A tryptophan on a strand marks this site, with leucines on nearby strands and charged and polar residues around them. The target is a 4Fe4S-binding SPASM domain-containing protein from an Armatimonadota bacterium, possibly just one domain of it.

Target sequence: MDSQCEPFKCCTLCGSRWSGLERFVLDTELKVEGYQANFVDPDYGLFLVTHDIDGCGTTLAVWANDFRHLYTGPVYAERHTGQEHCTGRCLERNLVEACDAPCDMAWVRHVLQWLRRHELPPHLAAAAS

The starting design is a 63-residue minibinder: NSSMSLRRGFDQLRELLQELSPEIRKRIEEEIQEIVDRFNGSPRELFDRVADLVFNVIFRELR

Predicted starting complex, target first:
């Protein structure tokens, strides 16, 4: 993405704009509602976030890959979805809890927690200051 | 490879539309076409606009 002037996200209902990932994560008026998994490529799954203000209330979709650098933990190669020990969270759009399995989908669910808490991890918070 | 990523994204949205009743799916497809016909921006912006519409309907109809 080479455009320097495009916002990170623009609300399709009310026109609110988030100029960067940091503003989006830190905005407490955004409520995480779900995650639409992409089982072909987890980077291109979608986080589902409601703009929870009077005069809006729409649900927005944002690409999980745009938040990849919130995650600094181990990255796994194996997909555990559908295996006996998988909790099945990625199969249900409205489930947003973390997953600690050594699964290639697990990093996405850890990133969701930063969005749910409206916090930046230390490595991004320090860079922003 | 952003064009391949966008293609994968649009394919996912098309699959999600199959979860809707044929009547609702037709209405949403018409709304998508109106967005496409009037859209003046990047393919990424188009995807964002269409995805927001699709998931707003999904949450309204299937939730």
């Amino acid at each position: 993405m080479d455009s320097q002037c495009e916002p990170f996200k623009c609300c399709t209902l009310c026109g609110s704009r988030w100029s960067g990932l940091e503003r989006f994560v830190l905005d407490t008026e955004l409520k995480v509602e779900g995650y639409q998994a992409n089982f072909v490529d987890p980077d291109y799954g979608l986080f589902l976030v409601t703009h929870d203000i009077d005069g809006c209330g729409t649900t927005l979709a944002v690409w999980a890959n745009d938040f990849r650098h919130l995650y600094t933990g181990p990255v796994y190669a194996e997909r555990h979805t559908g295996q006996e020990h998988c909790t099945g969270r990625c199969l249900e759009r409205n489930l947003v809890e973390a997953c600690d399995a050594p699964c290639d989908m697990a990093w996405v669910r850890h990133v969701l927690q930063w969005l749910r808490r409206h916090e930046l991890p230390p490595h991004l918070a320090a860079a922003a200051s | 490879n952003s064009s391949m990523s966008l293609r994968r994204g649009f394919d996912q949205l098309r699959e999600l539309l199959q979860e809707l009743s044929p009547e609702i799916r037709k209405r949403i497809e018409e709304e998508i076409q109106e967005i496409v016909d009037r859209f003046n921006g990047s393919p990424r912006e188009l995807f964002d606009r269409v995805a927001d519409l699709v998931f707003n309907v999904i949450f309204r109809e299937l939730r």

All structures and binding changes here are computed, and none is measured in the lab. Each mutant is compared with the parent sequence, the best design so far.

## Mutant 1

Asparagine goes in place of Ser5, a binder loop residue that hydrogen-bonds to the target's Tyr44 and touches Trp63. Predicted affinity holds steady. Asn5 leaves Trp63 but keeps the hydrogen bond, so either small polar residue seems adequate.

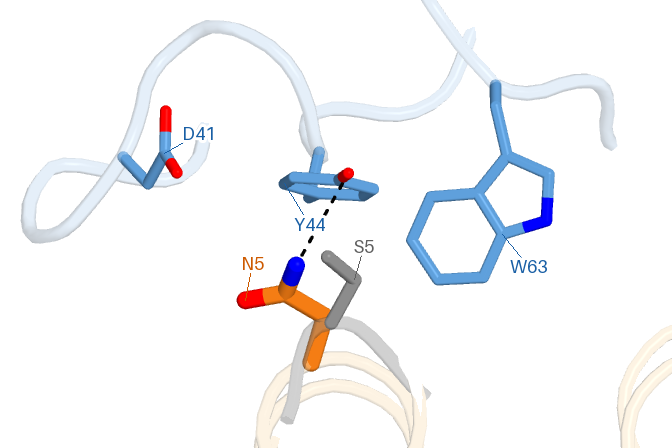
Asparagine in place of Ser5 near Tyr44 and Trp63, with the old side chain gray, the new one orange and target residues blue. Dashes in these pictures mark polar contacts in a single prediction; some don't hold up in repeat predictions, and the text doesn't count them.

## Mutant 2

Helix 3 takes isoleucine in place of Phe47, which lies against the target's Leu46 and Trp63, and serine in place of Phe59, which meets Glu33, Leu48 and Arg93. Predicted affinity falls. No reliable binding geometry emerges, and neither mutation can be singled out.

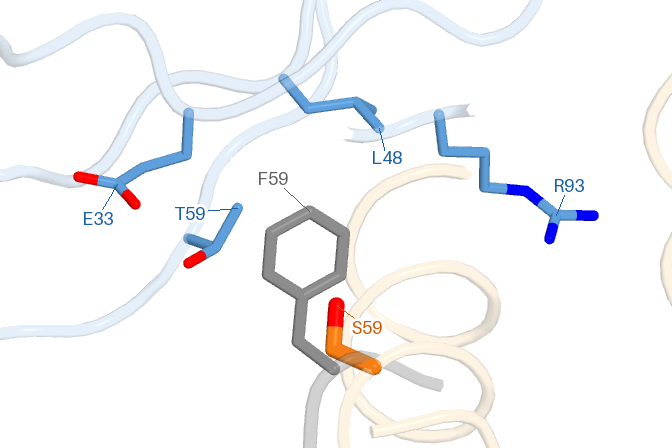
Serine in place of Phe59, near the target's Glu33, Leu48 and Arg93.

## Mutant 3

Methionine goes in place of Leu16, which rests on the target's Gln36 from helix 1. The mutant scores level with the parent sequence. Met16, similarly hydrophobic, makes the same contact.

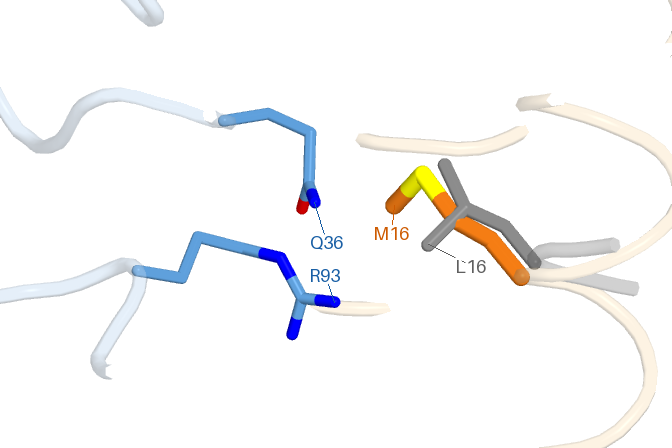
Methionine in place of Leu16, near the target's Gln36 and Arg93.

## Mutant 4

The mutation is isoleucine in place of Asp52. This helix 3 aspartate forms a salt bridge with the target's Lys9, hydrogen-bonds to Thr12 and the Ala61 backbone, and touches Leu60. The modelled interaction gets weaker. The binder's placement becomes uncertain, plausibly because isoleucine offers neither charge nor side-chain hydrogen bonds.

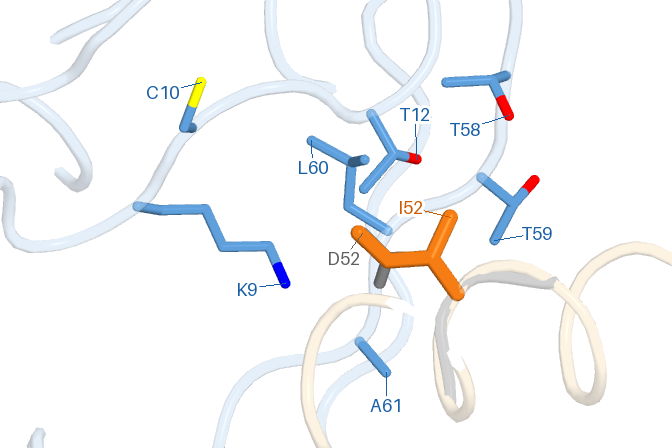
Isoleucine in place of Asp52, overlaid on the earlier pose near the target's Lys9, Thr12 and Ala61.

## Mutant 5

Next is tryptophan in place of Asp52, the partner of the target's Lys9. This is predicted to weaken binding. Again no dependable pose appears, suggesting that a large ring cannot stand in for the carboxylate.

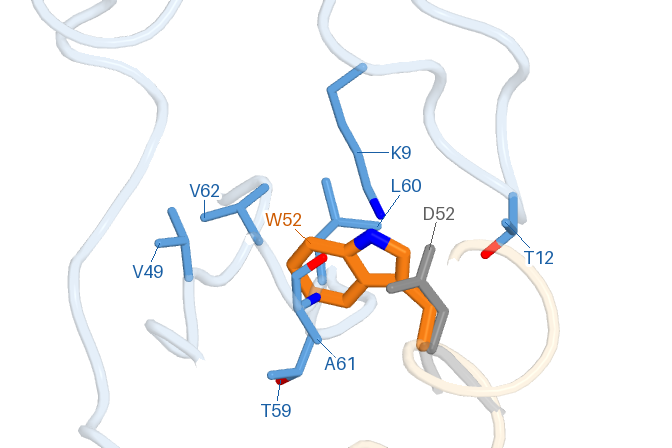
Tryptophan in place of Asp52, overlaid on the earlier pose near the target's Lys9, Thr12 and Ala61.

## Mutant 6

Asparagine goes in place of Arg44, which pairs with the target's Asp66 from helix 3. Predicted affinity is about the same. Asn44 finds no lasting partner, and the binder's Ser5 and Leu6 leave the target's Trp63, so these contacts appear dispensable.

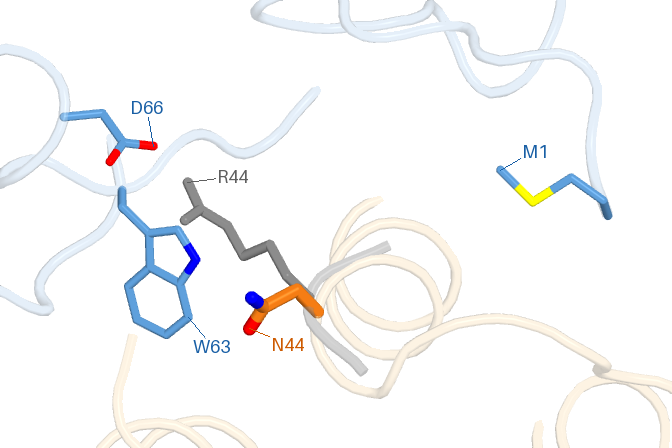
Asparagine in place of Arg44, near the target's Trp63 and Asp66.

## Mutant 7

Helix 1 receives glutamate in place of Gln12, whose amide hydrogen-bonds to the target's Ala37 backbone. The modelled interaction changes little. Glu12 only grazes Ala37, so that bond probably contributes little.

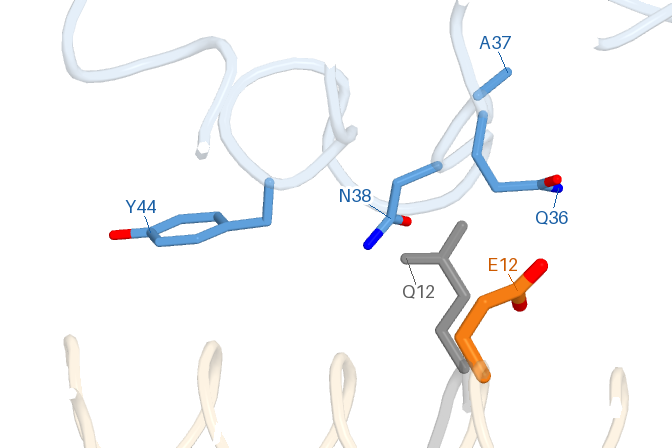
Glutamate in place of Gln12, near the target's Ala37 and Asn38.

## Mutant 8

Leucine goes in place of Arg44, the partner of the target's Asp66. The mutant scores alongside the parent sequence. Leu44 merely brushes the target's Trp63, further evidence that the salt bridge is optional.

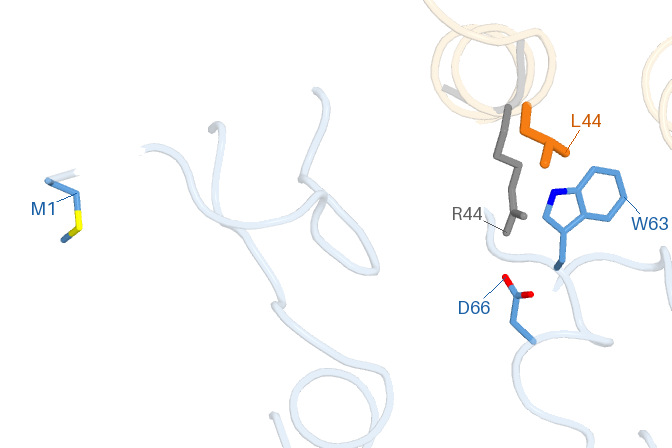
Leucine in place of Arg44, near the target's Trp63 and Asp66.

## Mutant 9

The mutation is tryptophan in place of Phe55, which reaches from helix 3 to the target's Gln36, Leu46, Leu48, Ala61 and Arg93. Predicted affinity is lower. The binder has no convincing placement, perhaps because the larger ring overfills this spot.

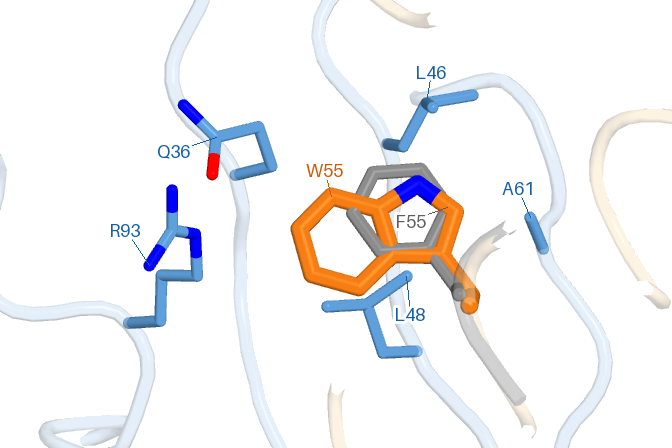
Tryptophan in place of Phe55, near the target's Leu46, Leu48 and Ala61.

## Mutant 10

Phenylalanine goes in place of Met4, a binder loop residue with no consistent target contact. Predicted affinity rises. Phe4 settles against the target's Tyr44, Trp63 and Asn65, and the backbone on either side of it hydrogen-bonds to Tyr44. Aromatic packing probably anchors the loop. Phe4 enters the parent sequence.

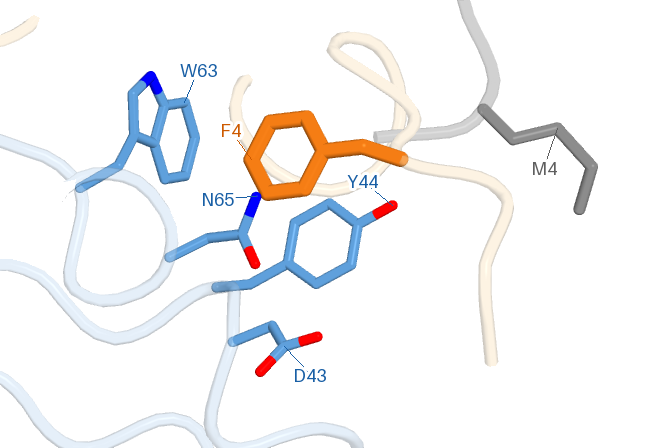
Phenylalanine in place of Met4 near the target's Tyr44, Trp63 and Asn65, with the old binder overlaid on the new pose.

## Mutant 11

This mutant has isoleucine in place of Glu19, the helix 1 partner of the target's Arg93, and glutamine in place of Asp52, the partner of Lys9. It scores below the parent sequence. The binder sits differently, with Ile19 skimming the target's Leu48 and Arg93 and Gln52 disengaged. Both salt bridges vanish, and the earlier results make losing Asp52 a likely contributor.

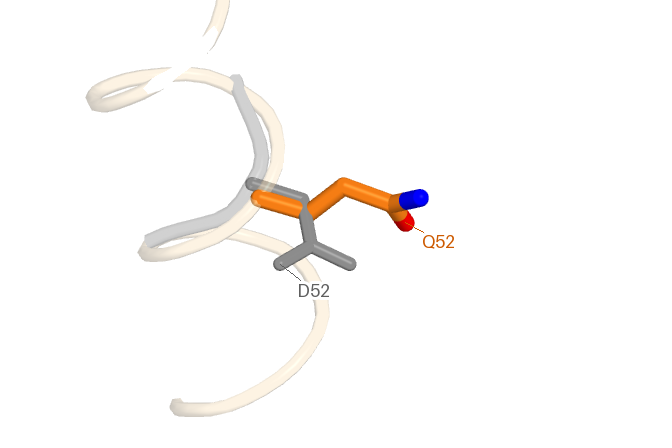
Glutamine in place of Asp52, with the old binder overlaid on the new pose and no target residue close enough to draw.

## Mutant 12

Helix 3 takes arginine in place of Phe59, which lies on the target's Glu33, Leu48, Thr59 and Arg93, and asparagine in place of Leu62, which has no stable contact. The modelled interaction gets stronger. Arg59 forms a salt bridge with the target's Glu33 and hydrogen-bonds to Thr50 and Thr59, while Asn62 hardly reaches Arg93. Arginine seems suited to this polar patch, though it is not tested alone. Both mutations carry forward.

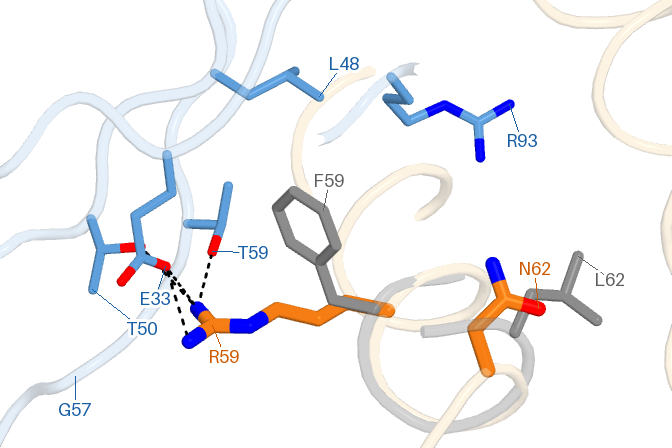
Arginine in place of Phe59 and asparagine in place of Leu62, near the target's Glu33, Thr50, Thr59 and Arg93.

## Mutant 13

Helix 3 gets aspartate in place of Glu45, which grazes the target's Cys5, and glycine in place of Phe55, which covers Leu46 and Leu48. Predicted affinity hardly moves. Gly55 gives up most of the ring's packing, while Asp45 touches the target's Gln4 and hydrogen-bonds to the Cys5 backbone. Gains may offset losses, and the parent sequence stays.

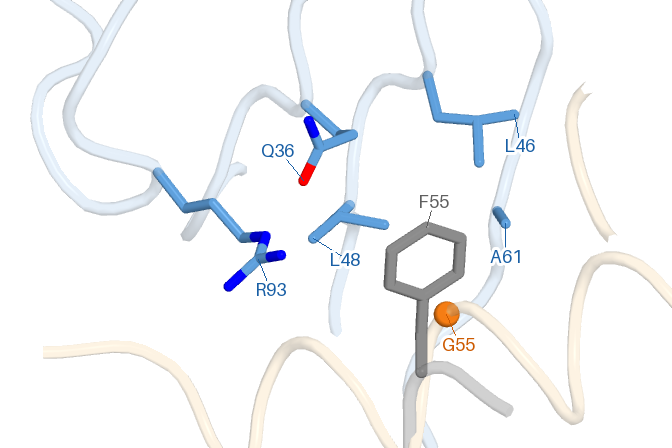
Glycine in place of Phe55, near the target's Leu46, Leu48 and Ala61.

## Mutant 14

Threonine goes in place of Ser3, isoleucine in place of Arg8, isoleucine in place of Glu45 and threonine in place of Ile58. Ser3's backbone hydrogen-bonds to the target's Tyr44, and Arg8, on helix 1, touches Tyr44 and pairs with Asp41. The other two are marginal contacts.

The set is predicted to weaken binding. Ile8 meets the target's Val40 instead, the loop's backbone bonds to Tyr44 disappear, and the binder's Phe4 leaves Trp63. A loosened loop may be responsible, though no mutation is isolated.

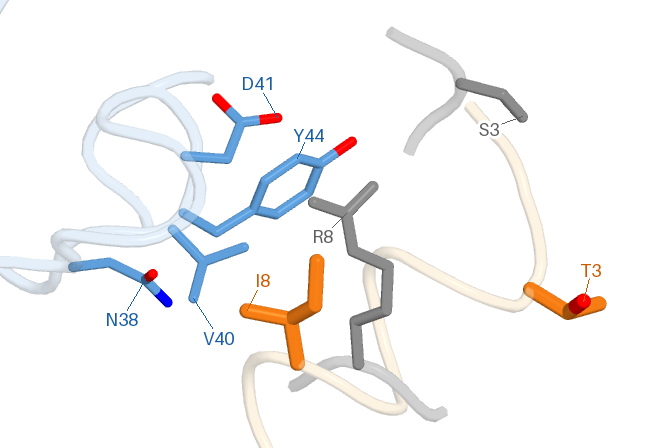
Isoleucine in place of Arg8 and threonine in place of Ser3, near the target's Val40, Asp41 and Tyr44.

## Mutant 15

Alanine goes in place of Phe55, the ring over the target's Leu46 and Leu48. Predicted affinity falls. Ala55 makes only faint contact with the target's Leu48, Thr59 and Ala61. Lost packing probably costs here because little compensates, whereas the glycine mutant gains contacts through position 45.

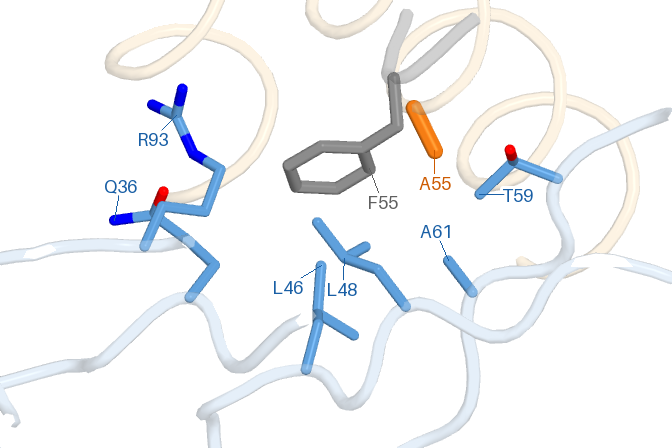
Alanine in place of Phe55, near the target's Leu46, Leu48 and Ala61.

## Mutant 16

The mutations are serine in place of Gln12, now hydrogen-bonded to the target's Tyr44 backbone, and arginine in place of Glu45, which brushes Cys5. Predicted affinity is far lower. Ser12 scarcely reaches the target's Asn38, while Arg45 pairs with Glu6 and hydrogen-bonds to the Pro7 backbone. These contacts do not explain so large a drop.

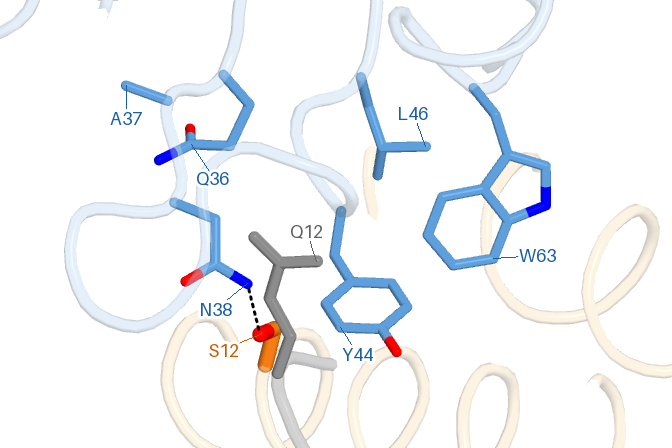
Serine in place of Gln12, near the target's Asn38 and Tyr44.

## Mutant 17

Valine goes in place of Phe47, which rests on the target's Leu46 and Trp63. The mutant scores above the parent sequence. Val47 only skims Trp63, the binder's Gln12 shifts to the target's Asn38, and Asp52 lets go of Thr12. The smaller side chain may let the helices settle differently, but the contacts give no clear explanation. Val47 is kept.

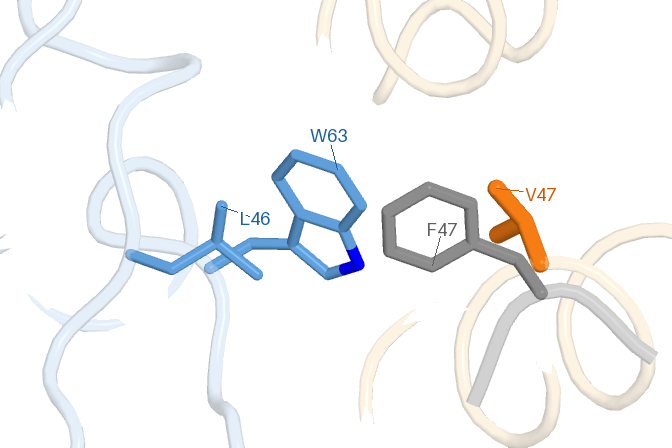
Valine in place of Phe47, near the target's Leu46 and Trp63.

## Mutant 18

Helix 3 takes asparagine in place of Asp48, phenylalanine in place of Asp52, leucine in place of Phe55 and alanine in place of Arg59. The old residues engage the target's Trp63, Lys9, leucine patch and Thr59, respectively. The modelled interaction gets much weaker. No trustworthy pose remains, plausibly because several polar anchors go at once, including Asp52.

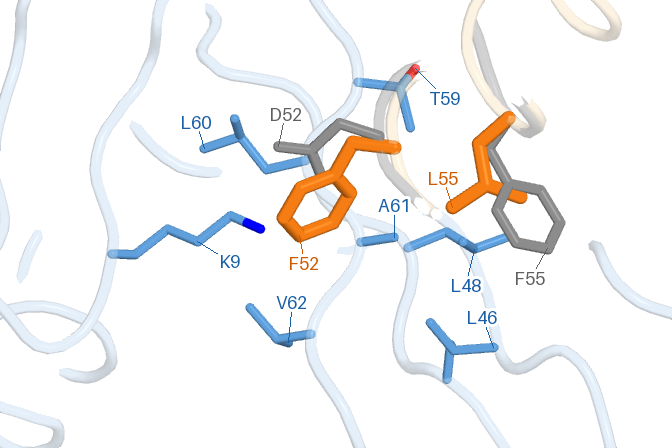
Leucine in place of Phe55 and phenylalanine in place of Asp52, overlaid on the earlier pose near the target's Lys9, Leu46 and Leu48.

## Mutant 19

Phenylalanine goes in place of Gln12, arginine in place of Asn40, glutamine in place of Glu45 and alanine in place of Phe55. Gln12 contacts the target's Ala37, Asn38 and Trp63, and Phe55 covers Leu46 and Leu48. Asn40, in a loop, and Glu45 only brush the target's N-terminus.

Predicted affinity rises. Phe12 spreads across the target's Gln36, Ala37, Asn38, Tyr44, Gly45 and Leu46, and the binder's Ala51 now meets Leu46 and Trp63. Arg40, Gln45 and Ala55 contribute little or no contact. Since Ala55 alone lowered predicted affinity earlier, the new ring may compensate for the lost one, although no variant isolates it. All four mutations are kept.

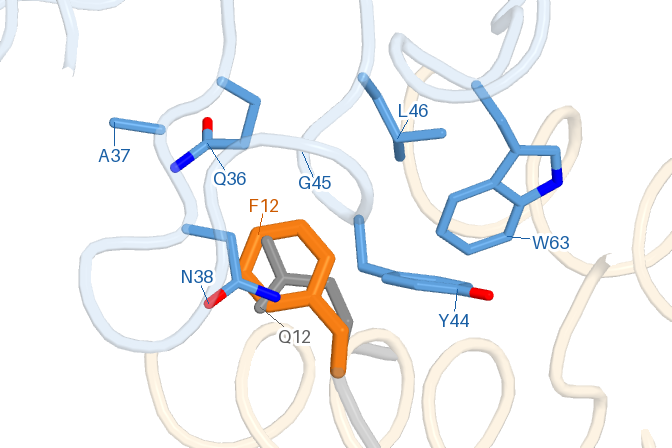
Phenylalanine in place of Gln12, near the target's Gln36, Asn38, Tyr44 and Leu46.

## What the predictions favor

Mutant 19 is the best design overall, scoring far above the start with a confidently predicted interface.

Final sequence: NSSFSLRRGFDFLRELLQELSPEIRKRIEEEIQEIVDRFRGSPRQLVDRVADLVANVIRRENR

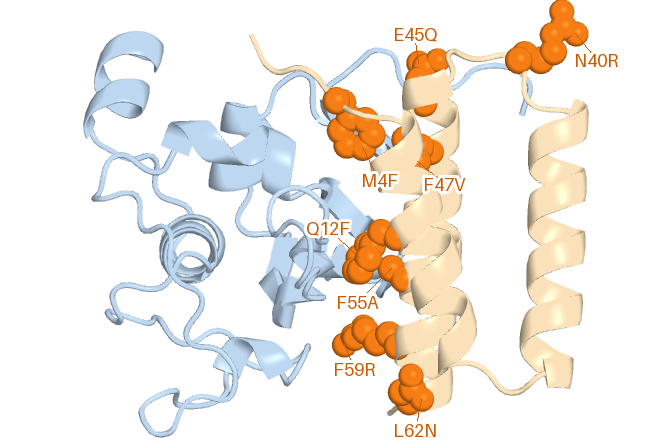
The final complex, with the target pale blue, the binder pale orange and side chains that differ from the start as orange spheres.

The predictions favor aromatic packing around the target's Tyr44, Leu46 and Trp63. Phenylalanine at binder position 4 has direct support, and phenylalanine at 12 succeeds within a group. Valine is preferred to phenylalanine at 47. Position 55 tolerates a small residue alongside other changes, but alanine or tryptophan as a lone mutation lowers predicted affinity.

Around this packing, the predictions favor matched charges. Binder Asp52 faces the target's Lys9 and Ala61 backbone, and every mutant replacing it scores below its parent sequence. Binder Arg59 suits the target's Glu33, Thr50 and Thr59. Binder Arg8 and Glu19 pair with the target's Asp41 and Arg93, and Asp48 hydrogen-bonds to Trp63, though none is tested alone. Binder positions 5, 16 and 44 accept the replacements tried. The clearest thing to avoid is giving up the carboxylate at position 52.